User: The target is a TIR domain-containing protein from Burkholderiales, and the binder is an 81-residue minibinder.
Target sequence: MTRAFYSFHFDNDVARAGQVRNMGVVDGDQVVDDNSWEKVKRAGDHAIQTWIDDQMARCDVVIVLVGSQTASRKWINYEICRAWDTYKPVFGIRIHGLKNFQGLTSQMGENPFDKLTVGNAPMSNYVPLRMPNGLDSKGIYADIERNIQNWIRSAPARSRG
Starting binder sequence: MDPRVLRLFEEILREYGADNILGVEYFPLEEPDGVVRYIFNILYRDPRGNPVLLSIVFRVRGDDIRVILKRRVESIRALLQ

A model of the two together, with the target as the first chain:
């Protein structure tokens, strides 16, 4: 069973992320108990980076769930760069066609991999952002579910050398 | 909606205390051979104020109903914005 680290913008996309995370891909994220949460809240950026590094190290793939406001977010950028720099497979899935808790889809956002570089080129030259096909949100859900294992198998990692 | 699924969903919500529901989504997915999956995602706030995502999937084939329930505390992900 593949363990995945999901990177997403909580406020905009938690409902959409919940839909994807329940598609039978084993979630590599650990549930942090309430005491660990209070410790992370107080300890600042270093504690957050350490937590991300530890959780990501336990996963086989990093999946960026891209909604309307995902690109250029500080911690999403950290997660993408950390995945790449540690040779972890990474790719994105556009999820704006899934509904939020108000039953609304959103607009297609920027590609976060366009905003990051590998050498002198955009990271999007190397890391794919998948666009699900569907006429409505149910169709988009079904398309993600149908393809996600293939997308995971195809996910690129930084080349050694 | 299958009335058995609705009844089971309501029973589960009572166990989790529906007073703090921040959002609910629901949709059915029809599959071959008469299987239907009813997928519910519920965001609620626990007594400490932490956002919790509860995911309930009912898989129905005739008289057979299987329930998959996952609960995730999302307080850390909420911080990572």
């Amino acid at each position: 069973m593949t363990r995945a680290f999901y990177s997403f913008h909580f406020d905009n996309d938690v409902a959409r992320a919940g839909q994807v995370r329940n598609m039978g891909v084993v979630d590599g994220d650990q549930v942090v108990d309430d005491n660990s949460w209070e410790k992370v809240k107080r300890a600042g950026d270093h504690a957050i980076q350490t937590w991300i590094d530890d959780q990501m190290a336990r996963c086989d793939v990093v999946i960026v769930l891209v909604g309307s406001q995902t690109a250029s977010r500080k911690w999403i950028n950290y997660e993408i760069c950390r995945a790449w720099d540690t040779y972890k497979p990474v790719f994105g899935i556009r999820i704006h066609g899934l509904k939020n808790f108000q039953g609304l889809t959103s607009q297609m956002g920027e590609n976060p991999f366009d905003k990051l570089t590998v050498g002198n080129a955009p990271m999007s030259n190397y890391v794919p952002l998948r666009m699900p096909n569907g006429l409505d949100s149910k169709g988009i859900y079904a398309d993600i579910e149908r393809n996600i294992q293939n997308w995971i198998r195809s996910a690129p990692a930084r080349s050694r050398g | 909606m299958d009335p058995r699924v609705l009844r089971l969903f309501e029973e589960i919500l009572r166990e989790y205390g529906a007073d703090n529901i921040l959002g609910v989504e629901y949709f059915p997915l029809e599959e071959p051979d008469g299987v239907v999956r009813y997928i519910f995602n519920i965001l609620y706030r626990d007594p400490r104020g932490n956002p919790v995502l509860l995911s309930i999937v009912f898989r129905v084939r005739g008289d057979d109903i299987r329930v998959i329930l996952k609960r995730r505390v999302e307080s850390i992900r909420a911080l990572l914005q």
The structures are modelled, and whether a change helps or hurts is judged by how a structure prediction model rates each variant's interface, so nothing here is measured. Round one is Q81N, at the binder's C-terminal end. How does it fare against the starting design?

Advisor: Q81N is computed to be favorable, and it becomes the incumbent. In the starting design, the binder's Gln81 hydrogen-bonds to the target's Asp11, both to its side chain and to its backbone, and packs against it. Asn81 keeps all of that and adds a hydrogen bond to the backbone of the target's Phe10. The likely reason is that asparagine carries the same polar amide on a shorter side chain, which still suits this polar spot. A few contacts also appear elsewhere, such as binder Leu43 against Phe10.

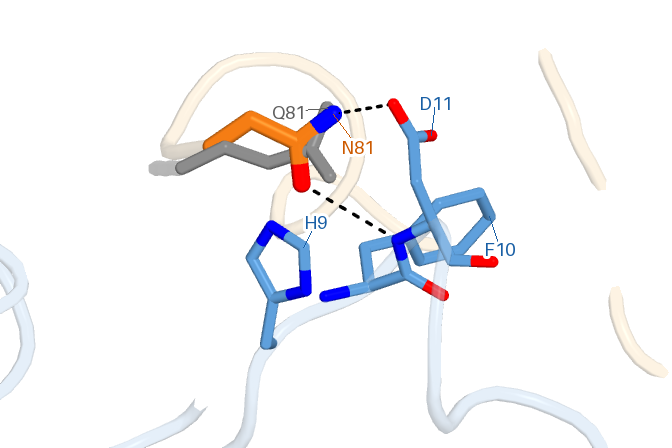
Close-up of Q81N, with the old side chain in gray, the new one in orange and the target's His9, Phe10 and Asp11 in blue. Here and below, any dashes link polar atoms that lie close in one sampled model; the text goes by what most predictions agree on, which may be fewer bonds.

User: Round two is G23R, on the binder's first strand. What does the model make of it?

Advisor: It is a far poorer predicted binder, so the incumbent stays. Gly23 sits at the edge of the interface, just brushing the target's Phe101. Arg23 packs on Phe101 properly, yet three contacts disappear nearby: binder Glu25 with Ala15, Asn41 with Gly18, and Leu43 with Phe10. A gain at the substituted position can be outweighed by what happens around it. Probably a long, charged side chain is too bulky for a place where the binder had none at all.

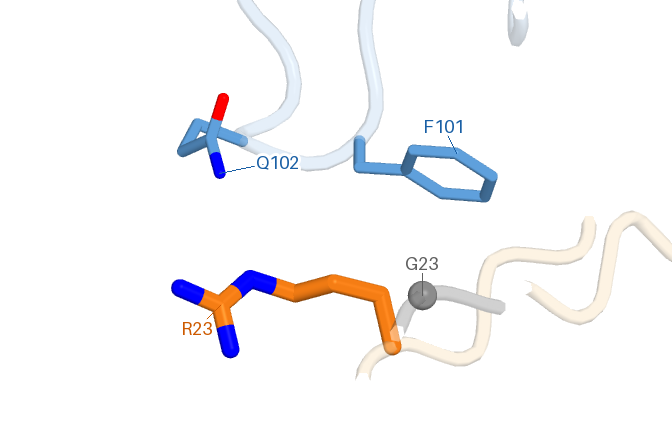
Close-up of G23R beside the target's Phe101 and Gln102.

User: Round three returns to Gly23 with a different residue and adds a helix position: G23F/A78V. Does the pair help?

Advisor: The pair is computed to be strongly unfavorable, and the incumbent is kept. Before the change, Gly23 grazes Phe101 and Ala78, on the binder's second helix, packs against the target's Phe10. Afterwards the model cannot settle on how the binder docks, so there are no new contacts worth reading. Phe23 is bulky, as Arg23 was, which may be part of the trouble, but the two substitutions arrive together and neither can be blamed alone.

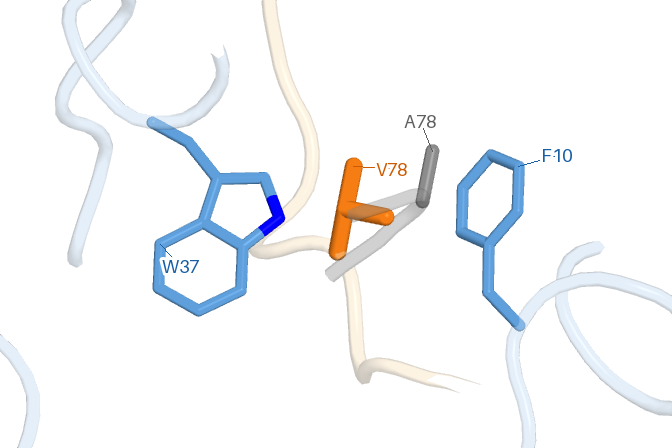
Close-up of A78V, with the target's Phe10 and Trp37.

User: Round four is E25D, on the first strand. Same charge, shorter side chain. What happens?

Advisor: This one is a better predicted binder and becomes the new incumbent. Glu25 hydrogen-bonds to the target's Gln19 and packs on Ala15, Gln19 and Phe101. Asp25 keeps the hydrogen bond and the Phe101 contact but gives up the packing on Ala15 and Gln19. Further along the strand, Phe27 now packs on the target's Lys138, and the backbone of Pro28 hydrogen-bonds to that same lysine. Perhaps the shorter acid lets the strand sit better while keeping its polar partner, though the contacts only hint at this.

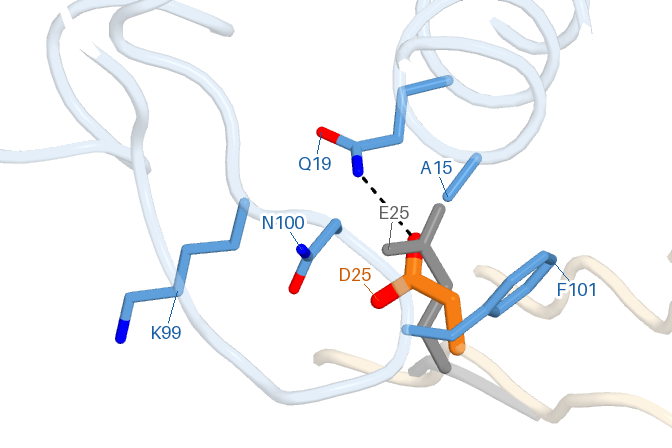
Close-up of E25D, with the target's Ala15, Gln19, Lys99, Asn100 and Phe101.

User: Round five is R37K/P51G, on the second and third strands. How does that compare?

Advisor: Far worse by prediction, so the incumbent remains. Arg37 forms a salt bridge with the target's Glu145, while Pro51 packs on Phe10 and Trp37. With both replaced, the model no longer finds a docked arrangement it trusts. Lysine keeps the positive charge, so charge alone does not account for the loss. Glycine has no side chain with which to cover the two aromatic residues, which may matter, but the pair cannot be separated.

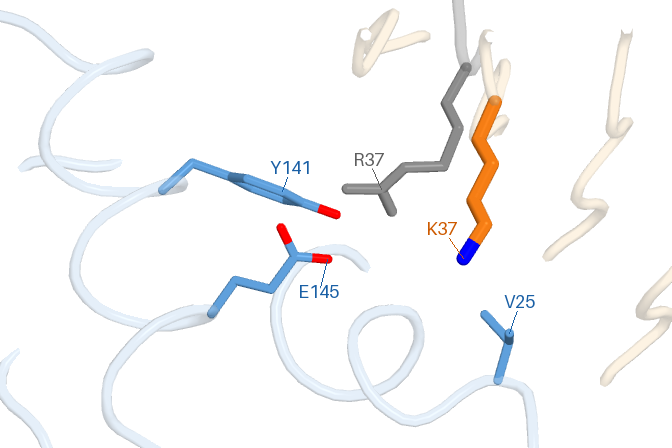
Close-up of R37K, with the target's Val25, Tyr141 and Glu145.

User: Round six is P28V, on the first strand. Better or poorer?

Advisor: Neither: P28V is computed to be about neutral, and the incumbent carries on. Pro28 meets the target through its backbone, which hydrogen-bonds to Lys138, and Val28 does exactly the same. Since the side chain is not what makes the contact, it is unsurprising that swapping it changes little. Elsewhere, the salt bridge between binder Arg48 and target Glu38 drops out, with no visible cost.

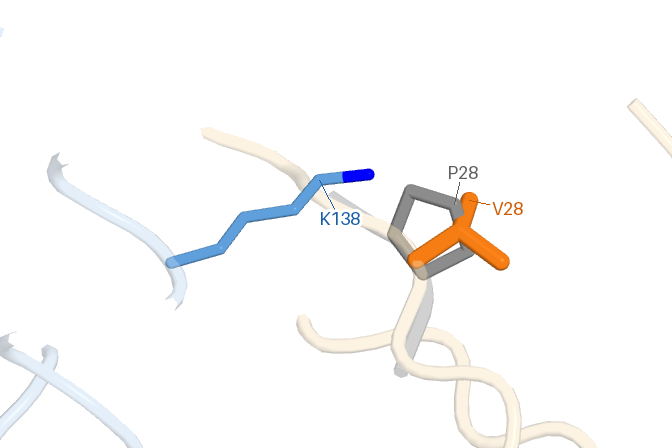
Close-up of P28V, with the target's Lys138.

User: Round seven goes back to the second helix with A78R, this time alone. What is the verdict?

Advisor: A78R is computed to be unfavorable, though less severely than some earlier substitutions, and the incumbent stays. Ala78 packs on the target's Phe10, and so does Arg78. The Arg48 salt bridge with Glu38 is gone, but round six lost it harmlessly. Binder Asn50 also loses its hydrogen bond to Lys41. These contacts do not really explain the decline; they show only that touching Phe10 is not enough to make a residue suitable here.

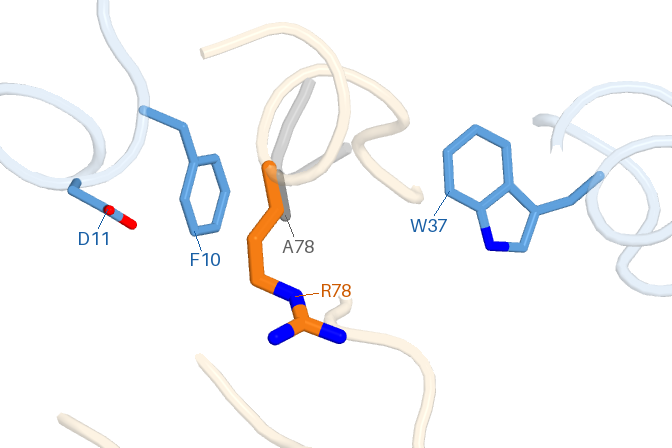
Close-up of A78R, with the target's Phe10, Asp11 and Trp37.

User: Round eight is E74L, on the fourth strand, trading an acid for a greasy residue. Does that matter?

Advisor: Very little, according to the model: the two designs come out about level, and the incumbent is retained. Glu74 packs on the target's Val32 and Trp37, and Leu74 still packs on Trp37. A plausible reading is that the broad aromatic face of tryptophan accepts a greasy side chain as readily as the longer acid. Pro51 loses its contact with Phe10, again without a clear effect.

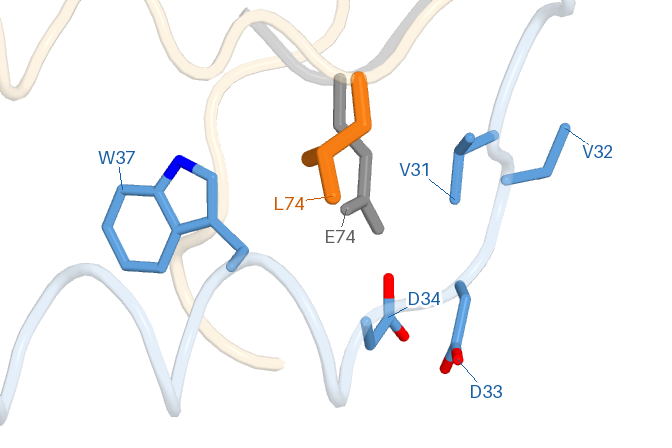
Close-up of E74L, with the target's Val31, Val32, Asp33, Asp34 and Trp37.

User: Round nine is N50H/A78E, joining a third-strand position to the helix position tried before. How does it do?

Advisor: The double substitution is a better predicted binder and takes over as the incumbent. Asn50 packs on Trp37 and hydrogen-bonds to Lys41; His50 keeps Trp37, adds packing on Glu38, and hydrogen-bonds to Glu38 instead. Glu78 rests on Phe10, just as Ala78 did. An aromatic, polar histidine plausibly suits a spot between a tryptophan and an acid. How much of the gain belongs to each substitution is unknown.

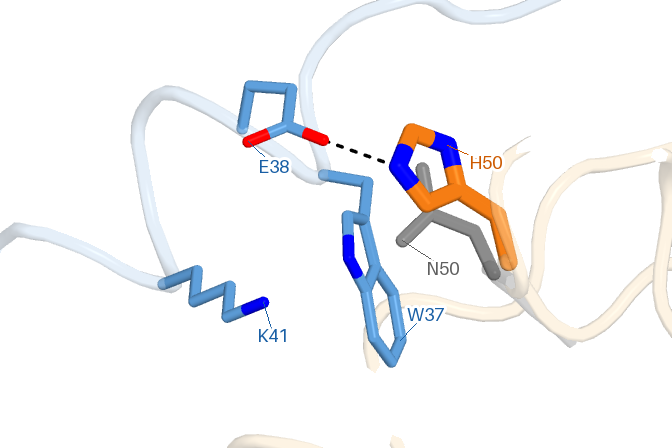
Close-up of N50H, with the target's Trp37, Glu38 and Lys41.

User: Round ten is E74V/E78F, both acids replaced by greasy residues. What does the model say?

Advisor: It rates the pair as far poorer, and the incumbent holds. Glu74 now packs on Asp34 and Trp37 and hydrogen-bonds to Trp37's backbone. Val74 loses all of that and only grazes Gln30, whereas Leu74 in round eight kept its hold on Trp37. Valine may simply be too short to reach. Phe78 still packs on Phe10, but His50 loses its hydrogen bond to Glu38. Blame cannot be divided between the two.

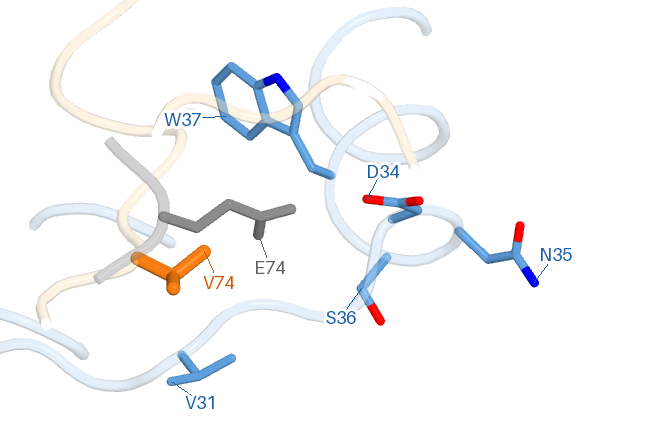
Close-up of E74V, with the target's Val31, Asp34, Asn35, Ser36 and Trp37.

User: Round eleven changes four positions across three strands: L29T/L43Y/R66M/R71L. What comes of it?

Advisor: This is a much poorer predicted binder, and the incumbent is unchanged. Leu29 packs on the target's Tyr141, and Leu43 on Phe10 and Phe101. Arg71 hydrogen-bonds to the backbone of Arg21, although the two like charges sit close together. Arg66 has no lasting contact with the target. In the variant, the model finds no docking it is sure of. Threonine offers less greasy surface than leucine, which might weaken the grip on Tyr141, but four simultaneous changes leave the cause open.

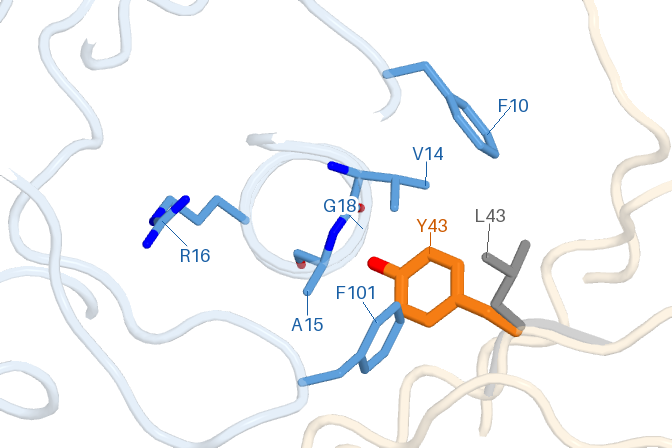
Close-up of L43Y, the variant laid onto the earlier design's pose, with the target's Phe10, Val14, Ala15, Arg16, Gly18 and Phe101.

User: Round twelve is another foursome: N41D/R71L/S75L/L80M. Does this set do any better against the incumbent?

Advisor: No, it is computed to be strongly unfavorable, so the incumbent stays. Several positions look intact: Asp41 keeps Asn41's packing on Gly18 and its hydrogen bond to Asn22, and Leu75 stays on Phe10 as Ser75 did. Met80 even touches more than Leu80, adding Ile48 and Trp51 to Ile52 and Trp75. The clearest local loss is at Leu71, which cannot make Arg71's side-chain hydrogen bond to Arg21's backbone. That may contribute, but the set as a whole cannot be untangled.

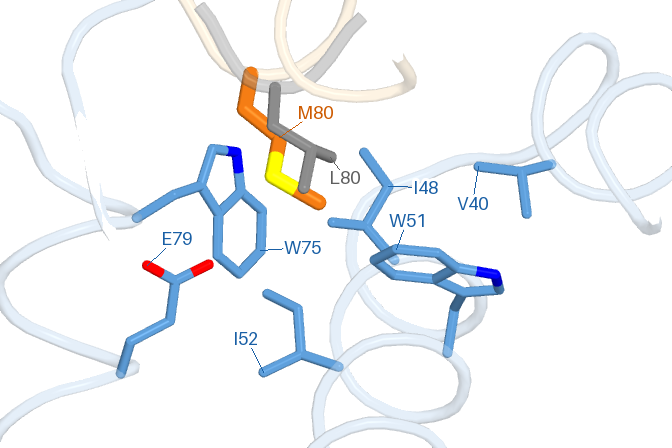
Close-up of L80M, with the target's Val40, Ile48, Trp51, Ile52, Trp75 and Glu79.

User: Round thirteen is D46N, on the second strand, removing a negative charge. Any effect?

Advisor: Practically none is predicted, and the incumbent is kept. Neither Asp46 nor Asn46 has a steady contact with the target, so a small effect makes sense. Some contacts shift elsewhere: Glu74 exchanges Trp37, including the hydrogen bond to its backbone, for packing on Val32. The overall prediction hardly moves, which suggests that this particular hydrogen bond is not essential.

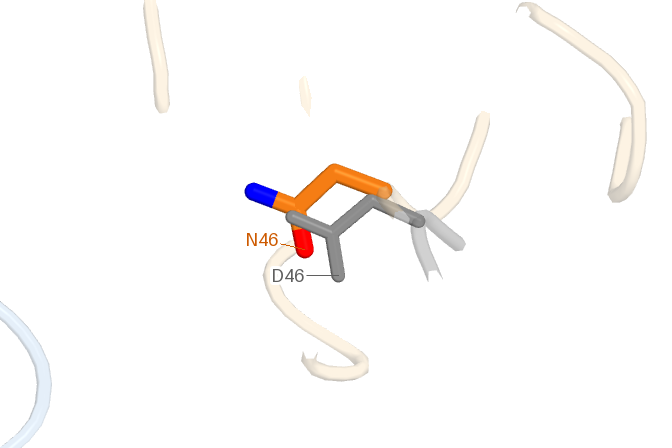
Close-up of D46N, where no target residue is close enough to be drawn.

User: Round fourteen is V57Q/E78L, on the third strand and the second helix. How is it rated?

Advisor: Far below the incumbent, which therefore survives. Val57 has no steady target contact, and Gln57 only grazes Asn22. Leu78 packs on Phe10 just as Glu78 does. Meanwhile His50 loses both its packing on Glu38 and its hydrogen bond to it, while Arg48 gains a salt bridge with Asp34. Losing the charge at position 78 could matter, yet the contacts do not show how, and Gln57 may share the blame.

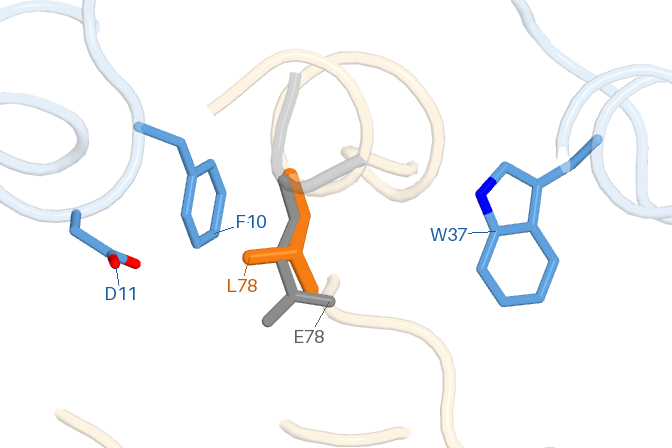
Close-up of E78L, with the target's Phe10, Asp11 and Trp37.

User: Round fifteen is R72M, a lone substitution on the fourth strand. What is the result?

Advisor: R72M is a far poorer predicted binder, and the incumbent remains. Arg72 only skims the target's Val31, yet with Met72 the model loses confidence in the whole docked arrangement. Because nothing else changes, the drop belongs to this substitution. The contacts do not explain it: a residue can matter to the prediction without touching much of the target.

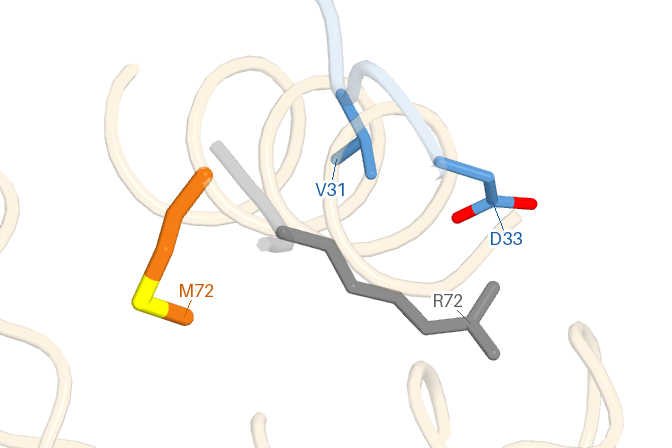
Close-up of R72M, the variant laid onto the earlier design's pose, with the target's Val31 and Asp33.

User: Round sixteen is V24L/D25Q/I42V/E74I, spread over three strands. Where does that land?

Advisor: The set is computed to be favorable and becomes the new incumbent. The richest change is at position 25. Asp25 hydrogen-bonds to Gln19 and packs on Phe101; Gln25 keeps both, packs on Gln19 too, and adds hydrogen bonds to the backbones of Lys99 and Asn100. A longer, neutral amide plausibly reaches more polar partners. Leu24 and Val42 only brush Phe101. Ile74 keeps the packing on Trp37 but gives up Glu74's contact with Asp34 and its hydrogen bond to Trp37's backbone. The improvement belongs to the set, not provably to Gln25.

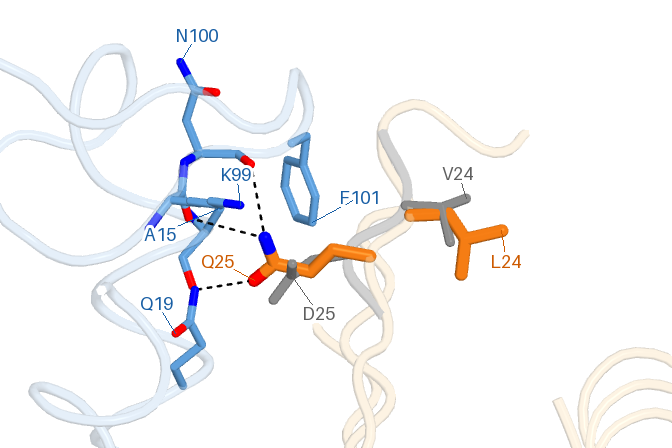
Close-up of D25Q and V24L, with the target's Ala15, Gln19, Lys99, Asn100 and Phe101.

User: Round seventeen is V42I/H50Q/L79A/N81L. How does it compare with that incumbent?

Advisor: It is computed to be far less favorable, so the incumbent stands. Asn81 hydrogen-bonds to His9 and Asp11 and to the backbones of Phe10 and Asp11; Leu81 loses all of this and merely grazes Arg73 and Trp75. Ala79 keeps Trp37 but drops Leu79's packing on Val40 and Lys41. Gln50 has no steady contact where His50 packed on Asp34 and Trp37. Ile42 still only brushes Phe101. A greasy side chain cannot replace asparagine's hydrogen bonds, a likely part of the loss, though the shares are unknown.

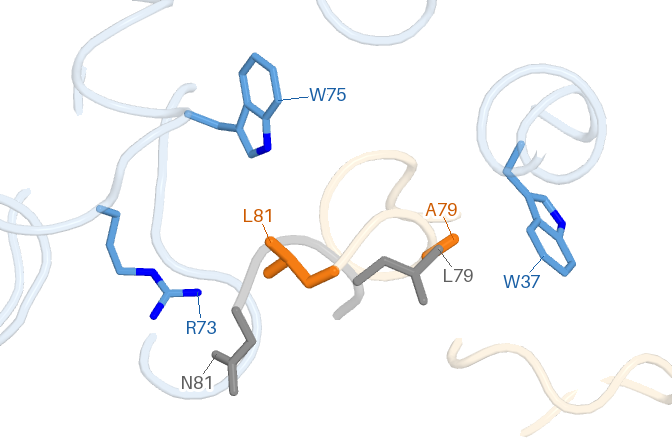
Close-up of N81L and L79A, the old binder laid onto the new pose, with the target's Trp37, Arg73 and Trp75.

User: Which design is the overall best, and how does it compare with the start?

Advisor: It is the design from round sixteen, a far better predicted binder than the starting one. It carries V24L, E25Q, I42V, N50H, E74I, A78E and Q81N.
Final binder sequence: MDPRVLRLFEEILREYGADNILGLQYFPLEEPDGVVRYIFNVLYRDPRGHPVLLSIVFRVRGDDIRVILKRRVISIRELLN

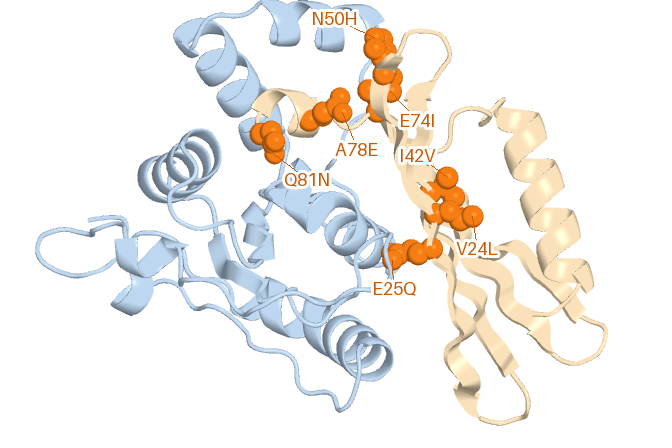
The whole final complex, with the target in pale blue, the binder in pale orange and the side chains that differ from the start as orange spheres.

User: So what does this target want from a binder?

Advisor: The predictions favor a greasy core ringed by polar and charged contacts. At the core, binder Ile76, Leu79 and Leu80 cover the target's Trp37, Val40, Ile52 and Trp75. Ile76 is never varied, and trimming Leu79 to alanine appears only in a set that fares badly, so keeping large greasy residues there is sensible rather than proven. Leu43 against Phe10 and Phe101, and Leu29 against Lys138 and Tyr141, deserve the same caution.

Around that core, position 81 favors a short amide: asparagine improves on glutamine by itself, and leucine turns up only in a failing set. Position 25 favors a polar side chain facing Gln19. Aspartate beats glutamate alone, and glutamine arrives with a set that improves further. Arg37 and Arg77 pair with Glu145 and Glu79; Arg77 is untested, and Arg37 is changed only alongside Pro51. His50 fits beside Trp37, again judged only in company.

Position 78 favors glutamate over the other residues tried, though its gain is shared with His50. Arginine alone is unfavorable, and valine, phenylalanine and leucine all occur in pairs that do much worse. Position 74 is more forgiving: leucine is neutral, and isoleucine sits in the best design, both on Trp37. Positions 28 and 46 tolerate the single changes tried.

What to avoid is bulk at Gly23, where arginine alone is strongly unfavorable, and the loss of Arg72, even though its contacts give no reason. Above all, the predictions favor judging a substitution by the whole interface, because a new contact in one place often comes with losses in another.